# Designing a minibinder against a TIGR00159 family protein

The target was a TIGR00159 family protein from Nitrospirota, and the sequence used may represent a single domain of it.

Target sequence: MGADGSAIVILFQPEIRKALAQMGKARFLSSLTPAEELRSLEEIVRASVALANRKIGALMVIERETSLKDFIEIGVQLDAKIAKELLLSIFHPTSPVHDGAVVISGNRIIAAGCFLPLTLSAELSKSLGTRHRAGIGLTEETDAVAIIVSEETGTIAISTGGNIRKNVDMGALREFLTEIFVSPKDKKDEK

Starting sequence of the 63-residue minibinder: MSEEEAREIARYYVEMLRREGLRLGMSLEEAEEKLRRLAELFGFSEEILQEGIEEYREARERQ

A model of the two together, with the target as the first chain:
């Protein structure tokens, strides 16, 4: 019982709070308030819808806990504020980096033109374009979220955990991103 | 990953790099270094890497 009691005390002591704070450093690296986080996610949602409506292909991936550093380093470094107009410009067919992925981390556009692994699933490969295969390929190996816009159909898909949900509308996309990226405490503060 | 699958993926990356590199003025040395980094990241053999480098060089000459 001593070891169990010591473990309980350790978990609630200031030293454990320090350790947890260090482990959550990535969240604290974002200086955004909850309202700013929601605004940044809305920029992504609006960009996705605008790209879909124009049938402009796009692949946006959002880093979570698994580091995407290796993929970021290969891309064109941007470190820019998330803006719908910038995303539209990056994916415009005349852009030299429009074929690659945009990596978003810390509510910033970190890089564009990134190269991602392609899924080797024979079933998915028959029915999906290369952007979809790249989004799925990344989410098979990481906890990242991939948002894919089809230039052929003008539709939005989301991939997580190696799975894909196609034909996602604006409301569904907003709800999905909010649920994954906005903490419950942040939602309370909106009132 | 099979040798054929690796070659297909490498060709896809070379094509993306060609479009990026030519429009951004990427030197041949920069492109080769990027291809080596991709091979390391995705586990391509040296043979496939060298094929990708040669394909890029040839495509650049056609531009």

The site on the target combined helical residues (Asp70, Phe71, Glu73, Ile74 and Thr130) with a short stretch of strand (Gly113 and Cys114). Loops supplied Gly75, Val76, Ser95 through Gly100, and the nonpolar series Phe115, Leu116, Pro117, Leu118 and Leu120.

Each round mutated the best design so far, called the parent sequence, and was judged against it. All structures and outcomes came from computational prediction and scoring of the interface, not from measurement.

## Round 1: Arg19 to Met

Changing Arg19 to Met in the binder's first helix was predicted to be neutral, and the parent sequence was kept. Arginine had formed a salt bridge with target Asp99, whereas methionine found no consistent partner. The ion pair apparently added little, as often happens when water competes for both charges.

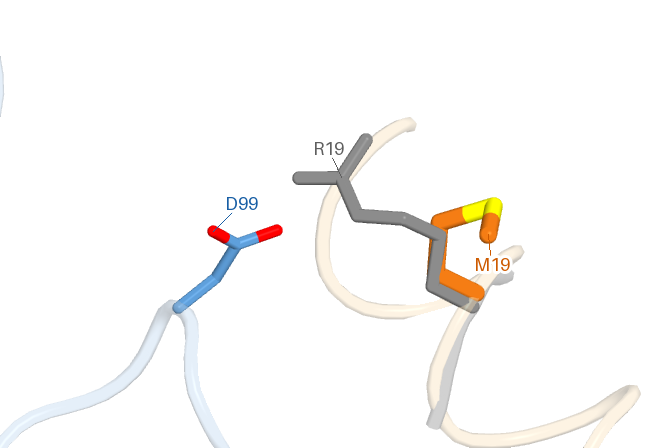
Arg19 to Met near target Asp99, with the old side chain in gray, the new one in orange and the target residue in blue. In every panel, a dashed line is a polar contact in that particular model; a bond that most other predictions lack is treated as absent in the text.

## Round 2: Leu38 to Ile

Leu38 to Ile, in the binder's second helix, scored below the parent sequence and was set aside. Leucine had rested against target Ile74 and Phe115, but the variant could not be placed reliably on the target. Isoleucine is equally large and similarly nonpolar, so its branch nearer the backbone may have fitted less well among these particular neighbors.

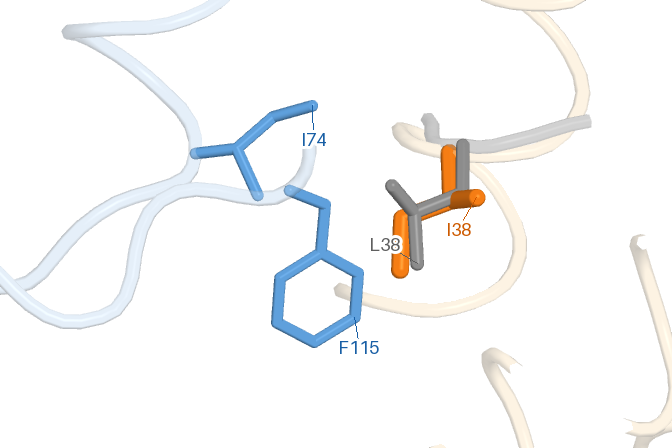
Leu38 to Ile beside target Ile74 and Phe115.

## Round 3: Lys34 to Arg

The mutation Lys34 to Arg in helix 2 was predicted to be strongly deleterious and was discarded. The binder's lysine had hydrogen-bonded to the backbone of target Ile74 while lying against Ile74 and Phe115. With arginine, the binding mode became uncertain. Since the charge was preserved, the broader guanidinium group may have been a poor geometric substitute for lysine's compact amine.

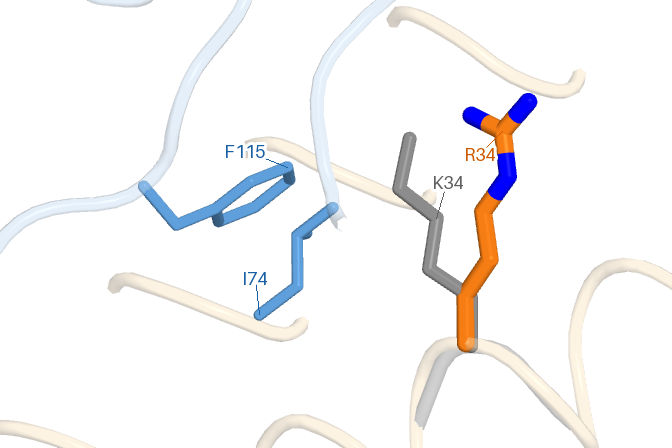
Lys34 to Arg, overlaid on the parent's pose, with target Ile74 and Phe115.

## Round 4: Tyr13 to Val, Lys34 to Glu and Arg37 to Tyr

A variant combining Tyr13 to Val in helix 1 with Lys34 to Glu and Arg37 to Tyr in helix 2 scored far below the parent sequence and was dropped. Binder Tyr13 had touched target Phe115 and hydrogen-bonded to the Leu116 backbone. Binder Lys34 and Arg37 had both met target Ile74, with Arg37 also forming a salt bridge to Glu73.

No dependable complex emerged for the variant. Shrinking an aromatic residue could have hurt, as could making the binder more negative near an acidic target helix, but the effects could not be separated.

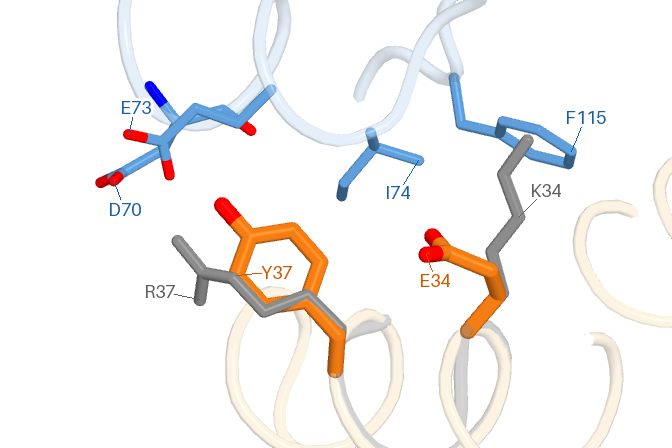
Lys34 to Glu and Arg37 to Tyr, overlaid on the parent's pose, with target Asp70, Glu73, Ile74 and Phe115.

## Round 5: Arg37 to Ile

Arg37 to Ile in helix 2 scored far below the parent sequence, which was retained. Arginine had paired with target Glu73 and leaned on Ile74, while the variant's placement was too doubtful to assign contacts. A short, branched hydrocarbon probably could not reproduce arginine's combination of reach and a polar tip.

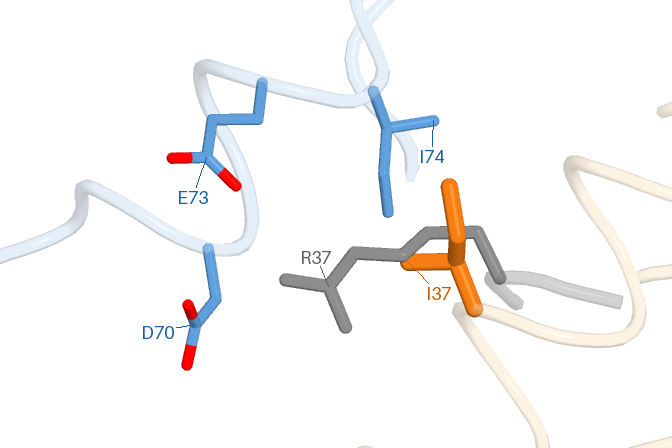
Arg37 to Ile near target Asp70, Glu73 and Ile74.

## Round 6: Phe42 to Ile

A strongly deleterious effect was predicted for Phe42 to Ile in helix 2, and the mutation was rejected. The binder's ring had nestled among target Phe71, Phe115, Leu116 and Pro117. Without it, the prediction settled on no trustworthy arrangement. Hydrophobicity alone seemed insufficient here, perhaps because spanning these residues required a broad, flat side chain.

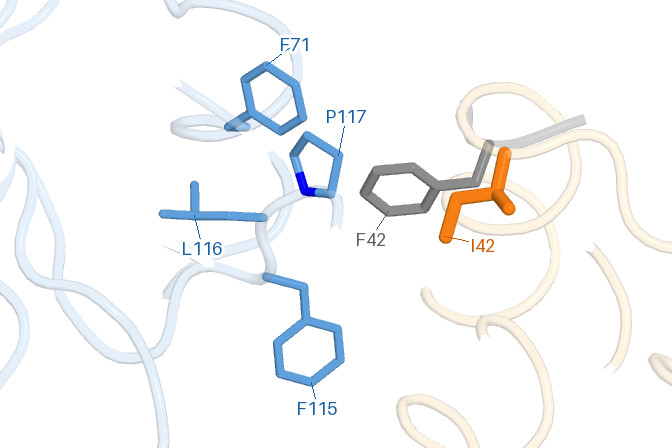
Phe42 to Ile among target Phe71, Phe115, Leu116 and Pro117.

## Round 7: Tyr13 to Phe, Arg23 to Gly and Leu38 to Ile

Together, Tyr13 to Phe and Arg23 to Gly in helix 1 and Leu38 to Ile in helix 2 scored far above the parent sequence. All three were carried forward.

Binder Phe13 stayed against target Phe115 but, lacking the hydroxyl, gave up the hydrogen bond to the Leu116 backbone. Gly23 only grazed target Pro96, where arginine had rested, and Ile38 met target Ile74 and Phe115 as leucine had. Elsewhere, binder Lys34 lost contact with target Phe115, and binder Arg37 lost its salt bridge to target Glu73.

These losses did not explain the gain, and no single mutation could be credited. Leu38 to Ile had been deleterious alone, so either its effect depended on its companions or they outweighed it.

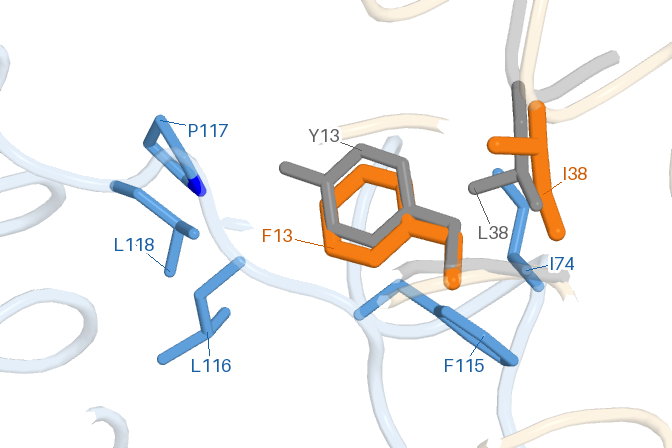
Tyr13 to Phe and Leu38 to Ile with target Ile74, Phe115, Leu116, Pro117 and Leu118.

## Round 8: Glu5 to Gln, Glu8 to Lys and Phe13 to Leu

The helix 1 mutations Glu5 to Gln, Glu8 to Lys and Phe13 to Leu were jointly predicted to be strongly deleterious, and none was kept. In the parent, binder Glu5 had touched target Leu120 and Phe13 had lain against target Phe115. Binder Glu8, originally salt-bridged to target Arg133, by now only brushed it.

The variant had no well-defined position on the target. Repulsion between the new lysine and target Arg133 was one possible cause, and loss of the aromatic ring was another.

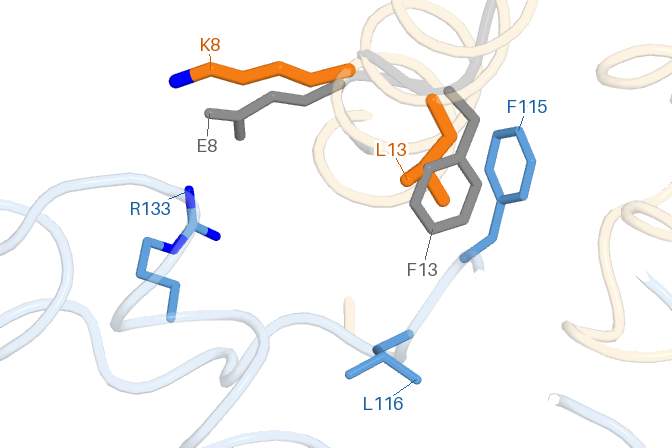
Phe13 to Leu and Glu8 to Lys, overlaid on the parent's pose, with target Phe115, Leu116 and Arg133.

## Round 9: Met16 to Ile

With Met16 to Ile in helix 1, the binder scored far below the parent sequence, so methionine stayed. Its flexible chain had reached target Asp99 and Phe115, whereas the variant gave no reliable interface. The position may have needed a long side chain without a branch near the backbone.

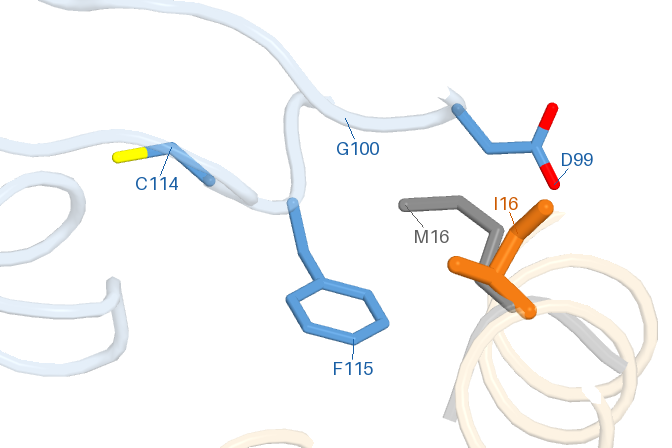
Met16 to Ile, overlaid on the parent's pose, with target Asp99, Gly100, Cys114 and Phe115.

## Round 10: Lys34 to Arg

Tried in the updated parent sequence, Lys34 to Arg in helix 2 was again predicted to be strongly deleterious and was discarded. Lysine had still touched target Ile74 and hydrogen-bonded to its backbone, and arginine once more left the complex in doubt. Agreement across two backgrounds strengthened the inference that positive charge alone was not enough.

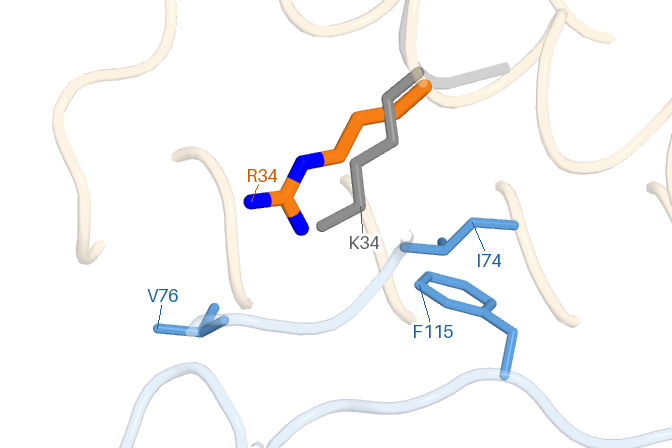
Lys34 to Arg, overlaid on the parent's pose, with target Ile74, Val76 and Phe115.

## Round 11: Tyr12 to Phe

Tyr12 to Phe in helix 1 scored far below the parent sequence and was not adopted. Tyrosine had lain against target Leu118 and Thr130, and the variant could not be positioned with confidence. The hydroxyl may have suited the polar surroundings of target Thr130, but the parent showed no hydrogen bond from it to the target, so the contacts left the size of the penalty unexplained.

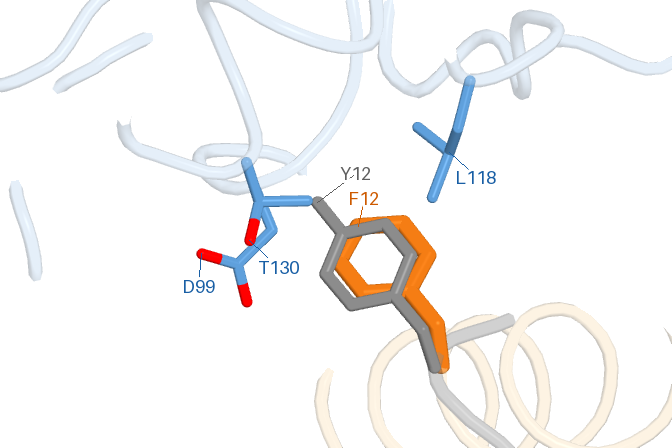
Tyr12 to Phe, overlaid on the parent's pose, with target Asp99, Leu118 and Thr130.

## Round 12: Phe13 to Val

Phe13 to Val in helix 1 was predicted to be strongly deleterious, leaving the parent sequence in place. Valine still touched target Phe115, but binder Phe42 lost contact with target Phe71. Binder Arg37 also exchanged a hydrogen bond to the backbone of target Glu73 for a salt bridge with that residue. The smaller side chain probably filled the interface less well, with effects that spread to helix 2.

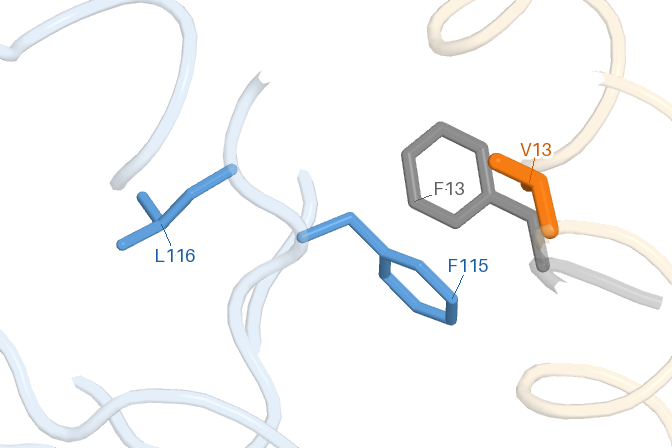
Phe13 to Val beside target Phe115 and Leu116.

## Round 13: Glu5 to Gln, Leu41 to Ala and Phe42 to Tyr

Combining Glu5 to Gln in helix 1 with Leu41 to Ala and Phe42 to Tyr in helix 2 gave a variant that scored far below the parent sequence and was dropped. Gln5 only skimmed target Leu120, and Ala41 lost leucine's hold on target Asp70, Phe71 and Ile74. Tyr42 kept target Pro117 but no longer met Phe71, Phe115 or Leu116. Binder Arg37 again traded its backbone hydrogen bond for a salt bridge with target Glu73.

Lost nonpolar packing along helix 2 was a plausible cause, though no mutation was isolated. As in the preceding round, restoring the salt bridge did not compensate.

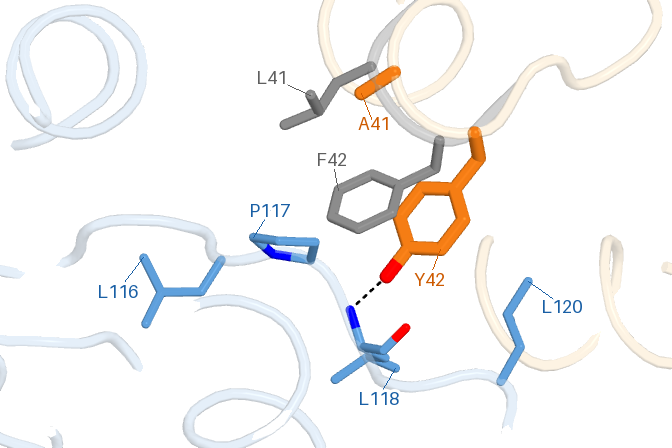
Phe42 to Tyr and Leu41 to Ala, with the parent overlaid on the variant's pose and target Leu116, Pro117, Leu118 and Leu120 drawn.

## Round 14: Glu20 to Gln

Glu20 to Gln in helix 1 was predicted to be beneficial and entered the parent sequence. Glutamine preserved glutamate's contact with target Val97, reached Phe115 and formed a hydrogen bond to the Gly113 backbone. Unlike a carboxylate, an amide can donate a hydrogen bond to a backbone carbonyl, and it costs less to bury beside nonpolar groups. Either property could have contributed.

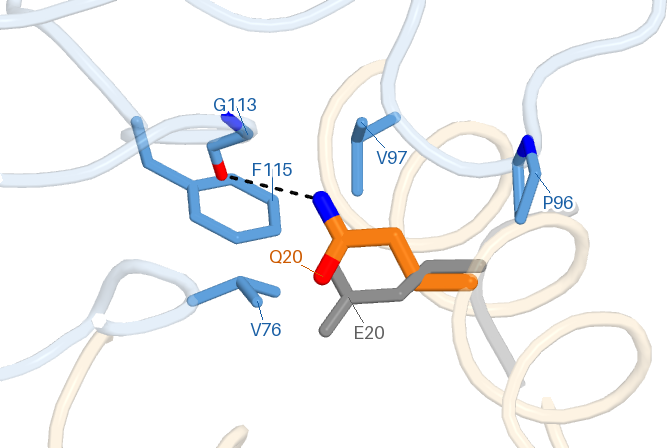
Glu20 to Gln with target Val76, Pro96, Val97, Gly113 and Phe115.

## Round 15: Met16 to Arg

Met16 to Arg in helix 1 scored about level with the parent sequence and was not carried forward. Arginine maintained the contacts with target Asp99 and Phe115, adding a salt bridge to Asp99 and a hydrogen bond to the Cys114 backbone. Binder Tyr12 also gained a hydrogen bond to target Thr130.

However, binder Glu5, Gln20 and Lys34 lost their packing against target Leu120, Phe115 and Ile74, respectively, so gains and losses may have canceled. Tolerance of arginine but not isoleucine suggested that length and flexibility mattered more here than hydrophobicity.

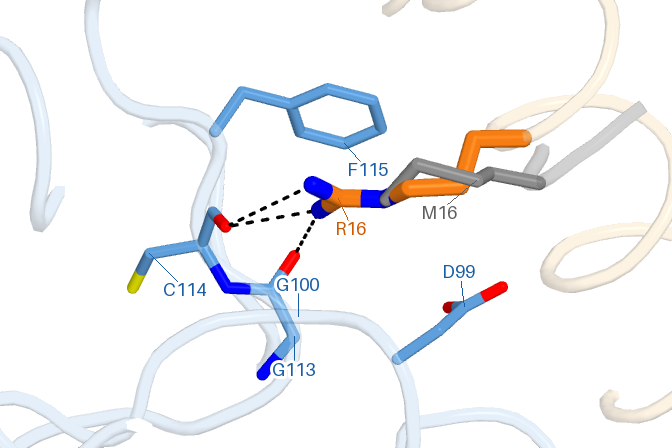
Met16 to Arg, with the parent overlaid on the variant's pose and target Asp99, Gly100, Gly113, Cys114 and Phe115 drawn.

## The final design and what the target favored

The best design overall came from round 14 and carried Tyr13 to Phe, Glu20 to Gln, Arg23 to Gly and Leu38 to Ile. It scored far above the starting design, and its interface was predicted with confidence.

Final sequence: MSEEEAREIARYFVEMLRRQGLGLGMSLEEAEEKLRRIAELFGFSEEILQEGIEEYREARERQ

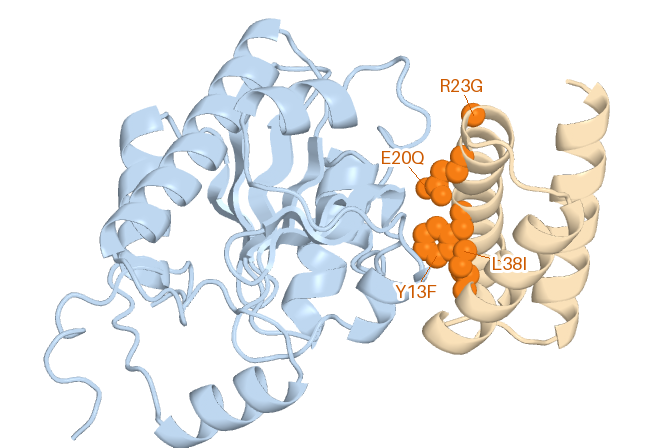
The final complex, with the target in pale blue, the binder in pale orange and side chains that differ from the start as orange spheres.

The predictions favored a closely fitted nonpolar surface around target Phe115, built from binder Phe13, Met16, Leu17, Ile38 and Phe42, with Leu41 extending it toward target Phe71 and Ile74. The best designs had phenylalanine at binder positions 13 and 42 and a long, flexible side chain at 16.

Around this core, they favored glutamine at binder position 20, lysine at 34 and arginine at 37, which hydrogen-bonded to the target backbone at Gly113, Ile74 and Glu73, respectively. Tyrosine was preferred at binder position 12, beside target Leu118 and Thr130, whereas the arginines at binder positions 19 and 23 appeared replaceable.

The predictions argued against short, branched replacements at binder positions 13, 16, 37 and 42, against the seemingly conservative Tyr12 to Phe and Lys34 to Arg, and against giving up nonpolar packing in exchange for a salt bridge.